The target is a cystatin-A2-like protein from Comatulida.

Target sequence: MAADIQTAEASMMMCTLTNTQESNNEIQSMMNEVRCKAEQAVGRSFTHYEATQFATQLVNGVNYFVKVRTEENNYIHMKIHKVFGGDVTFTCLVDNKAKSDEILYF

Starting antibody Fv, numbered sequentially along each chain: VH: QVQLKESGPGLVAPSQSLSITCTVSGFSLTSNIVHWVRQPPGKGLEWLGVIFSNDYPDYNSALMSRVSISKDNSKSQVFLKMKSLQTDDTAMYYCARLYTGSDGVLLGMDYWGQGTSVTVSS VL: QAVVTQESALTTSPGETVTLTCRSSTGAVANAYYANWVQEKPDHLFTGLIGGTSIRLPGVPARFSGSLIGDKAALTITGAQTEDEAIYFCALVDHIRYVFGGGTKLTVL

The predicted pose of the binder on its target:
Amino acid sequence: MAADIQTAEASMMMCTLTNTQESNNEIQSMMNEVRCKAEQAVGRSFTHYEATQFATQLVNGVNYFVKVRTEENNYIHMKIHKVFGGDVTFTCLVDNKAKSDEILYF
Amino acid sequence: QVQLKESGPGLVAPSQSLSITCTVSGFSLTSNIVHWVRQPPGKGLEWLGVIFSNDYPDYNSALMSRVSISKDNSKSQVFLKMKSLQTDDTAMYYCARLYTGSDGVLLGMDYWGQGTSVTVSS
Amino acid sequence: QAVVTQESALTTSPGETVTLTCRSSTGAVANAYYANWVQEKPDHLFTGLIGGTSIRLPGVPARFSGSLIGDKAALTITGAQTEDEAIYFCALVDHIRYVFGGGTKLTVL
């Protein structure tokens, strides 16, 4: 099975995230811009695409770690980056998350 | 060794413009971020703005109509310009480097200049 | 715009543990902000201590630590020293934009 995704470095980086916040229309609008890339990354089309929660990290721009409902009983955690004064880009995702899975640094 | 040094006009008349230069050494402006902060006499700190490594600036929303930040990477200089000065713009003006940690995380202002005094008086 | 509030003054003694706090008018610090801590010593000598709420900046003595306590950010000095007498500013950071508190004067007697 997949190796432990929580390392000592990942634990320290968790301290650089905000608390998890409830999604809103602004977050959903950003996530819509990268939906196609997320579907390409998992190799399937989503039947749902609802951002439910997120956390942020201050980098050269803002990283968003977003919990997204993709099916009735499946979630993904998506990482996207918004450039200061610029566009949103897709970074990566973790598939096959449950509703109760906490947003962690990845 | 990291250093920042501000140089400004000292005395400025009301309604005139201010230009302050921050000269940096020990790091490159192409890979580092610099902030501007001021401190009025006997008061706390007020953030003025930032310039990112890619030359994009951002500003305190209360001041953004009057403040401009730019830089010259090859001269290792960051510029603060401020127009329509009033007496309450009298302050010490500082530039400070933003420390960037692992994975590019922006953390806090580690090195500060010694500041330059600006007095706005007729 | 958020108002950032700090104690105006605190007094401690060498070897004591002292905690400075930082509060936002808009709610719990952790929900939307990162905290920074900056030290001002005489003749306008400013040094950054803590960024990212809890991360010590390079070269900062280990006696300085940052944390969250309830809805506030906190700076703790464990084993205060006489040279720690200074003014300590908190800043709350929202999408790179900084809002500073009024500063806490720490006296070490």

All structures and effects on binding described here are computed predictions, not measurements.

## Trial 1

Is heavy Tyr56Arg/Gly104Ser/Leu106Asn bad news for binding?

Result: Yes, predicted binding suffers, and the starting design remains the parent sequence, the one each trial builds on.

Heavy Tyr56 in CDR-H2 originally rests against target Phe84 and Gly85. In CDR-H3, Leu106 forms a backbone hydrogen bond with target Leu58 and nestles among Leu58, Val59 and Phe84, while heavy Gly104 skims the surface. The variant cannot be placed confidently, perhaps because charged and polar groups suit this greasy patch poorly.

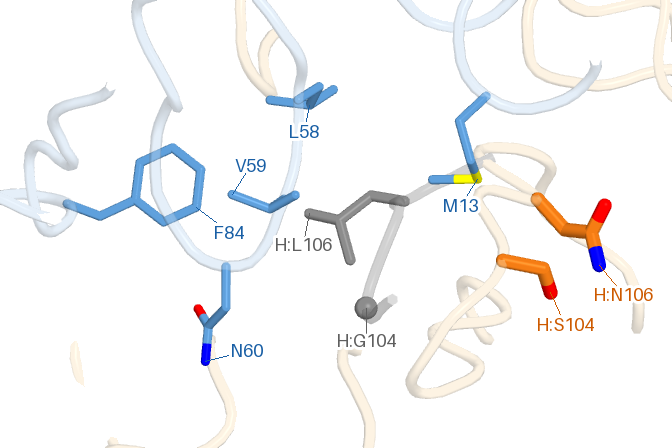
Heavy Leu106Asn and Gly104Ser are laid onto the earlier pose near target Leu58, Val59 and Phe84, with old side chains gray, new ones orange and target residues blue. Here and below, any dashes link polar atoms that lie close in one sampled model; only those that persist from model to model count as bonds in the text.

## Trial 2

True or false: light His95Tyr makes the antibody a weaker binder?

Result: False, it is predicted to bind more strongly, and Tyr95 enters the parent sequence.

Both rings at this CDR-L3 position lie against target Val62, and the larger tyrosine may cover that hydrophobic strand residue better. Elsewhere, heavy Asn54 gains a hydrogen bond to the backbone of target Phe84, while light Asn31 loses one to target Gln21.

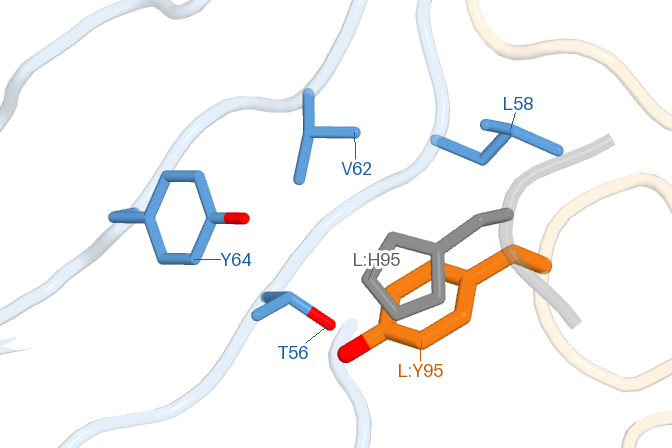
Light His95Tyr is shown beside target Thr56, Leu58, Val62 and Tyr64.

## Trial 3

Can you tell whether heavy Phe52Trp damages the interface?

Result: Yes, binding is expected to suffer, so the parent sequence stands.

Either aromatic in CDR-H2 meets target Phe84, but with tryptophan present, heavy Leu106 loses its own contact with that residue. The bulkier ring may crowd a shared surface.

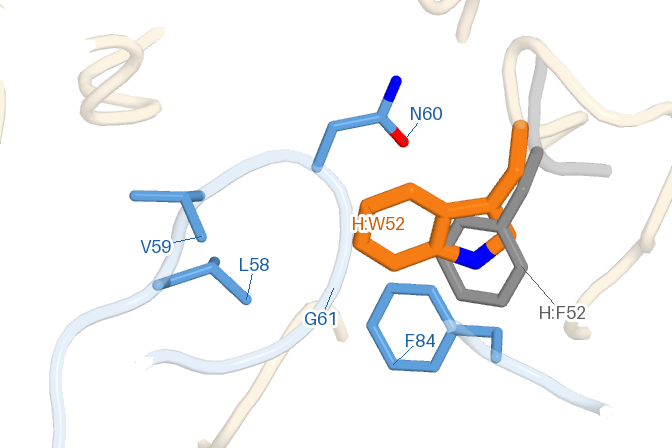
Heavy Phe52Trp appears with target Leu58 through Gly61 and Phe84.

## Trial 4

Does light Asn31Gly represent an improvement?

Result: No, predicted binding is about the same, and the parent sequence keeps Asn31.

This CDR-L1 asparagine only grazes target Asn19, and glycine just brushes target Thr18, Asn19 and Gln21. The side chain seems to contribute little here.

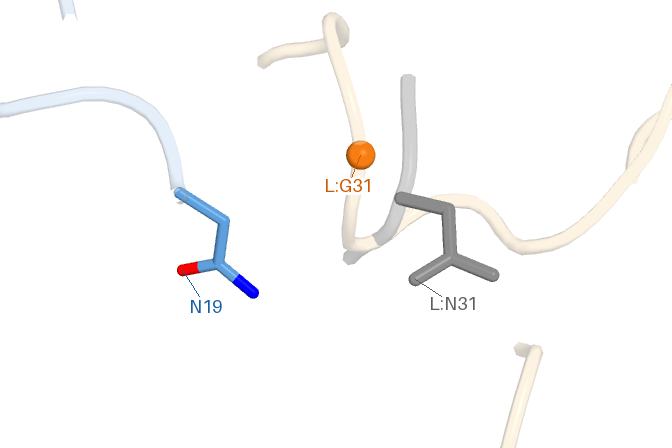
Light Asn31Gly is shown next to target Asn19.

## Trial 5

Is heavy Gly104Phe with light Ile96Asn worth synthesizing for tighter binding?

Result: No, it is predicted to bind far worse and is set aside.

In the parent sequence, heavy Gly104 lightly touches target Leu58, Val59 and Asn60, and light Ile96 in CDR-L3 leans on target Leu58. No reliable arrangement emerges for the variant. Phenylalanine may disturb a loop shape that glycine allows, or asparagine may be a poor neighbor for leucine.

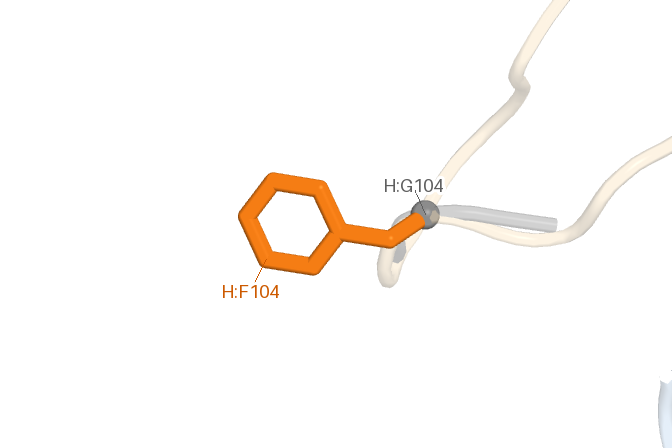
Heavy Gly104Phe is shown with no target residue near enough to draw.

## Trial 6

Would you keep light Asn31Gly/Tyr34Lys/Ile96Gly or drop it?

Result: Keep it; predicted binding improves, and all three replacements join the parent sequence.

In CDR-L1, Tyr34 hydrogen bonds to the backbone of target Thr16 and rests on Thr18. Lysine instead lies along target Thr16 and bonds to the backbone of Cys15 and Leu17. Here a target helix gives way to a loop, a setting where exposed carbonyl oxygens can suit a positive charge.

Light Gly31 now makes a backbone-to-backbone hydrogen bond with target Asn19. Light Gly96 gives up most of isoleucine's contact with target Leu58, while light Tyr95 reaches target Tyr64. Since Asn31Gly alone is neutral, the gain probably needs at least one of the other replacements.

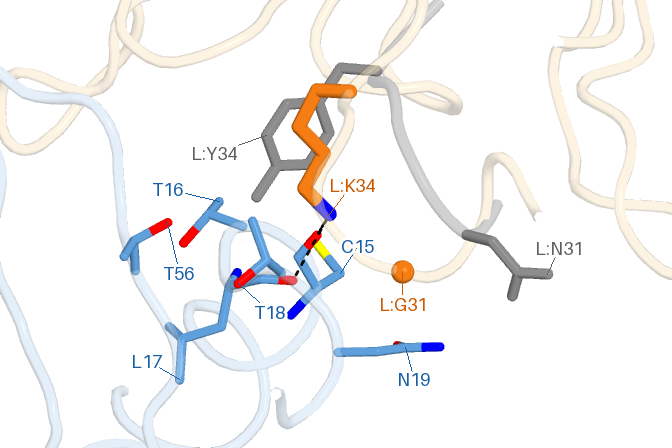
Light Tyr34Lys and Asn31Gly appear with target Cys15 through Asn19 and Thr56.

## Trial 7

Does heavy Val105Ala/Leu106Gly spell bad news for binding?

Result: Yes, predicted binding falls sharply, and the parent sequence is retained.

Heavy Val105 sits against target Thr16, and heavy Leu106 covers target Leu58, Val59 and Phe84. With both trimmed, the antibody has no convincing placement. Lost hydrophobic packing is a likely cause, and glycine may also loosen the backbone that pairs with target Leu58.

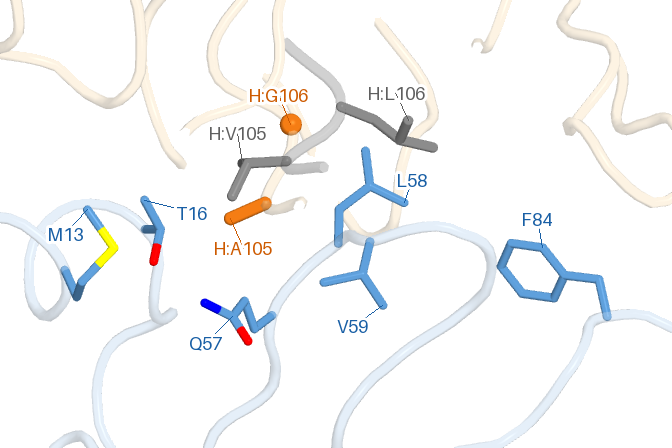
Heavy Val105Ala/Leu106Gly is shown near target Thr16, Leu58, Val59 and Phe84.

## Trial 8

True or false: light Tyr95Phe weakens binding?

Result: False; computed binding barely shifts, and the parent sequence keeps tyrosine.

Light Tyr95 contacts target Thr56 and Tyr64. Phenylalanine preserves both contacts and adds target Val62, suggesting that the ring matters more than its hydroxyl.

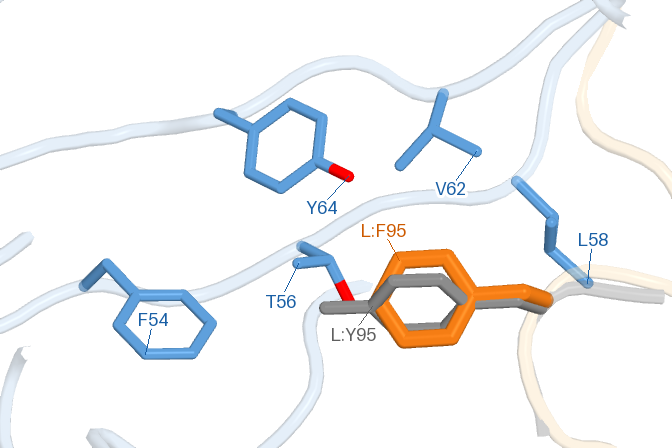
Light Tyr95Phe appears among target Phe54, Thr56, Leu58, Val62 and Tyr64.

## Trial 9

Would you say heavy Asn54Val with light Ile55Val damages the interface?

Result: Yes, binding is predicted to suffer badly, so neither replacement is kept.

Heavy Asn54 in CDR-H2 hydrogen bonds to the backbone of target Phe84. Valine's side chain cannot do that and merely brushes target Asn60. In CDR-L2, shortening Ile55 removes a faint contact with target Thr16, and light Tyr95 also slips off target Thr56. The missing hydrogen bond is a plausible cause, though it is not tested alone.

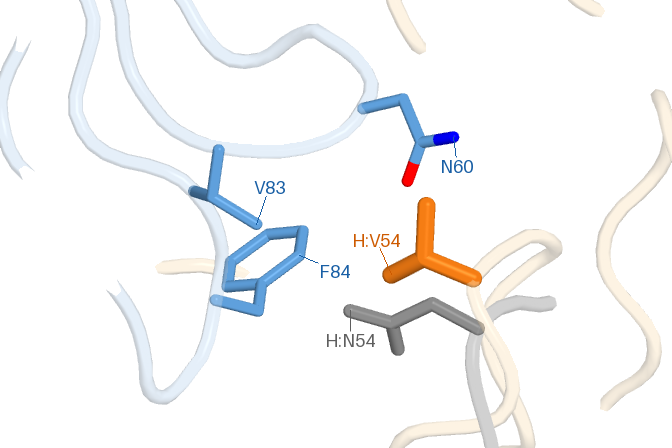
Heavy Asn54Val is shown with target Asn60, Val83 and Phe84.

## Trial 10

Is heavy Val105Ile with light Gly31Asn/Lys34Tyr an improvement?

Result: No, it is a predicted regression, and the parent sequence stays.

Heavy Ile105 keeps valine's contact with target Thr16 and adds Gln57. Light Asn31 loses glycine's backbone bond to target Asn19. Light Tyr34 trades lysine's bonds to target Cys15 and Leu17 for bonds to the backbone of Thr16, Thr56 and Leu58, and rests on Thr18 and Leu58. These contacts look reasonable and do not readily explain the decline.

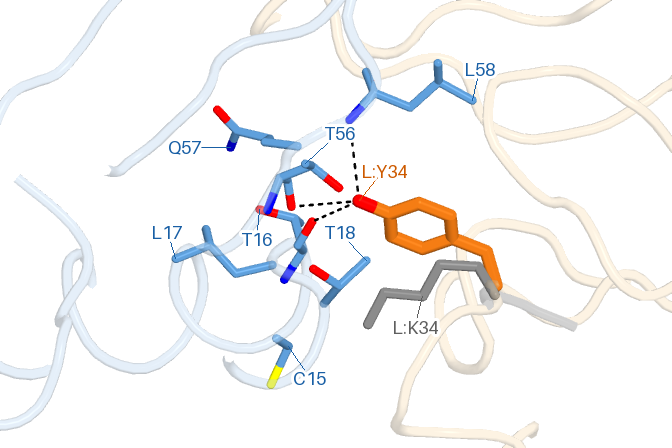
Light Lys34Tyr appears with target Cys15 through Thr18 and Thr56 through Leu58.

## Trial 11

If the goal is tighter binding, is heavy Tyr56His with light Gly31Ala/Gly96Asp worth making?

Result: No, modelled binding is far worse, and the variant is dropped.

In the parent sequence, heavy Tyr56 covers target Phe84 and Gly85, light Gly31 bonds to target Asn19, and light Gly96 grazes target Leu58. The variant's placement is too uncertain to assign contacts. Histidine may cover less surface, alanine may restrict the loop, and aspartate may bring an unwelcome charge near leucine.

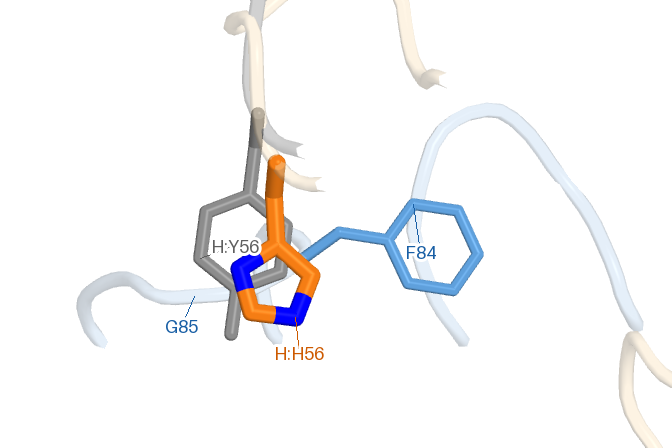
Heavy Tyr56His is shown beside target Phe84 and Gly85.

## Trial 12

Would you keep or drop heavy Ser102Asp?

Result: Either would do; predicted binding hardly moves, and the parent sequence retains serine.

Neither residue at this CDR-H3 position touches the target consistently, which may be why the added charge is tolerated.

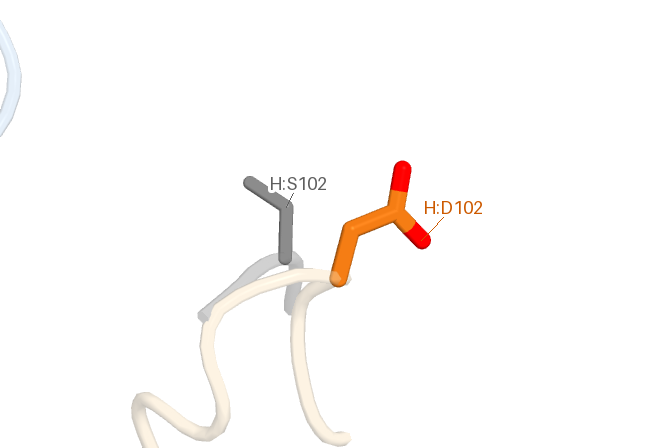
Heavy Ser102Asp appears with no target residue close enough to include.

## Trial 13

Is light Lys34Tyr/Tyr95Glu/Gly96Tyr bad news for the interface?

Result: Yes, computed binding weakens, leaving the parent sequence in place.

The antibody shifts on the target. Light Tyr34 has no stable contact to replace lysine's hold on target Cys15 through Leu17, and light Ala30 loses its bond to target Asn19. Light Glu95 gives up the ring's packing against target Thr56 and Tyr64, while light Tyr96, like glycine, only skims target Leu58. Both light-chain loops appear to lose their footing.

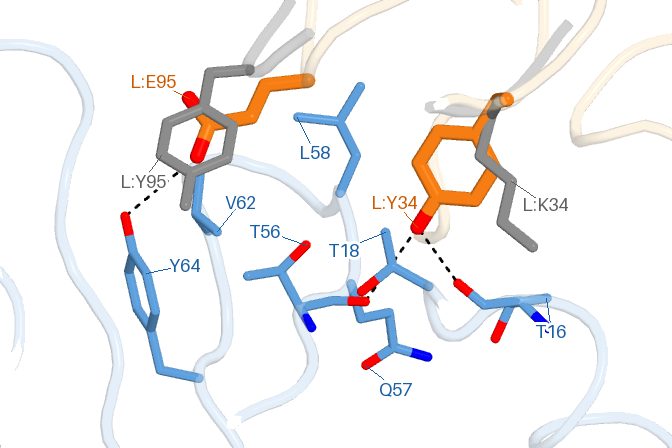
Light Lys34Tyr and Tyr95Glu are shown near target Thr16, Thr18, Thr56, Leu58 and Tyr64.

## Trial 14

True or false: heavy Gly104Asp/Leu106Tyr makes a weaker binder?

Result: True, it is predicted to be weaker and is not carried forward.

Heavy Asp104 brushes target Leu58 through Asn60, as glycine does. Heavy Tyr106 keeps leucine's contacts, packs against target Asn60, and adds hydrogen bonds to Asn60 and the Val59 backbone. The contacts do not explain the loss, though burying polar groups or replacing a flexible glycine could carry a cost.

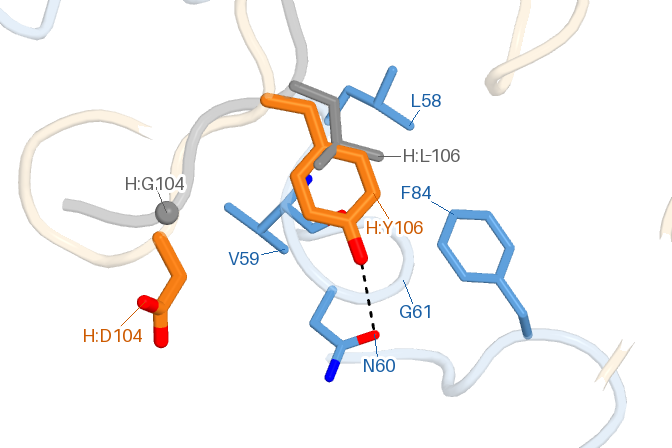
Heavy Gly104Asp/Leu106Tyr appears with target Leu58 through Gly61 and Phe84.

## Trial 15

Can you tell whether heavy Leu106Tyr with light Gly96Asn harms the interface?

Result: Yes, binding is expected to suffer greatly, and the parent sequence is unchanged.

Heavy Tyr106 again keeps leucine's contacts and adds hydrogen bonds to target Val59 and Asn60. Light Asn96 presses on target Leu58 and Phe84, where glycine scarcely reaches Leu58. Heavy Val105 gains target Met13, but light Tyr95 loses target Tyr64. Two larger, more polar residues may crowd the same hydrophobic patch despite the added contacts.

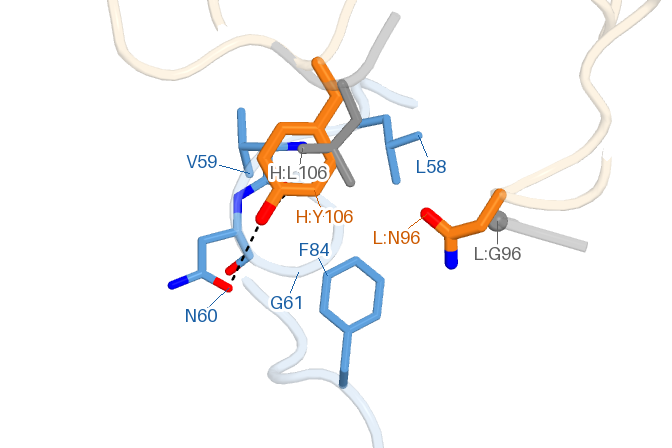
Heavy Leu106Tyr and light Gly96Asn are shown around target Leu58, Val59, Asn60 and Phe84.

## Trial 16

Does heavy Phe52Trp/Leu98Glu represent an improvement?

Result: Yes, it is a predicted improvement and becomes the parent sequence.

Heavy Trp52 takes over phenylalanine's contact with target Phe84, and heavy Leu106 loses that contact, as in trial 3. Light Ile55 gains target Met12, while light Tyr95 leaves target Thr56. Neither leucine nor glutamate at heavy position 98 in CDR-H3 steadily touches the target, so any effect there is probably indirect. Tryptophan alone fares worse in trial 3, and the difference could reflect Glu98, the intervening light-chain replacements, or both.

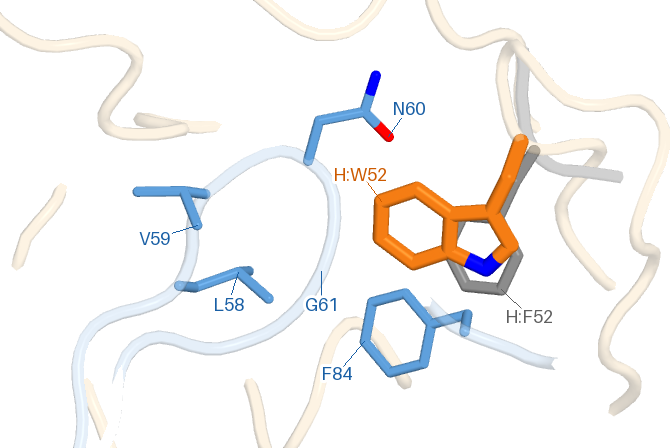
Heavy Phe52Trp is shown beside target Leu58 through Gly61 and Phe84.

## The final design

The best design overall carries heavy Phe52Trp/Leu98Glu and light Asn31Gly/Tyr34Lys/His95Tyr/Ile96Gly. Its predicted binding is far better than the starting design's, with moderate confidence in the modelled interface.

Final sequence: VH: QVQLKESGPGLVAPSQSLSITCTVSGFSLTSNIVHWVRQPPGKGLEWLGVIWSNDYPDYNSALMSRVSISKDNSKSQVFLKMKSLQTDDTAMYYCAREYTGSDGVLLGMDYWGQGTSVTVSS VL: QAVVTQESALTTSPGETVTLTCRSSTGAVAGAYKANWVQEKPDHLFTGLIGGTSIRLPGVPARFSGSLIGDKAALTITGAQTEDEAIYFCALVDYGRYVFGGGTKLTVL

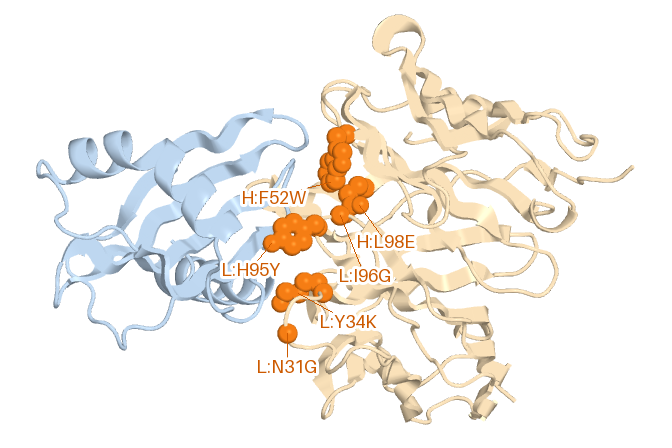
The final complex shows the target in pale blue and the antibody in pale orange, with side chains that differ from the start as orange spheres.

## What this target wants

The predictions favor hydrophobic cover for target Leu58, Val59 and Phe84. Heavy Leu106 packs against the first two and pairs with the Leu58 backbone, while aromatics at heavy 52 and 56 meet target Phe84 and heavy Asn54 bonds to its backbone. Tryptophan at heavy 52 is favored only in the final combination.

Along the target's helix and the loop after it, the favored design uses heavy Asp103 against Met13, heavy Val105 against Thr16 and light Ile55 against Met12. Light Lys34 bonds to the backbone of target Cys15 and Leu17, and the backbone of light Ala30 and Gly31 holds target Asn19. Over the target strand bearing Val62 and Tyr64, light 95 does well with tyrosine or phenylalanine.

The predictions disfavor variants that trim heavy Val105 and Leu106, put asparagine or tyrosine at heavy 106, enlarge heavy Gly104, or place polar residues at light 96, though each of these lessons comes from combined replacements. Around target Leu58, they favor a compact, nonpolar fit over bulkier side chains that offer extra hydrogen bonds.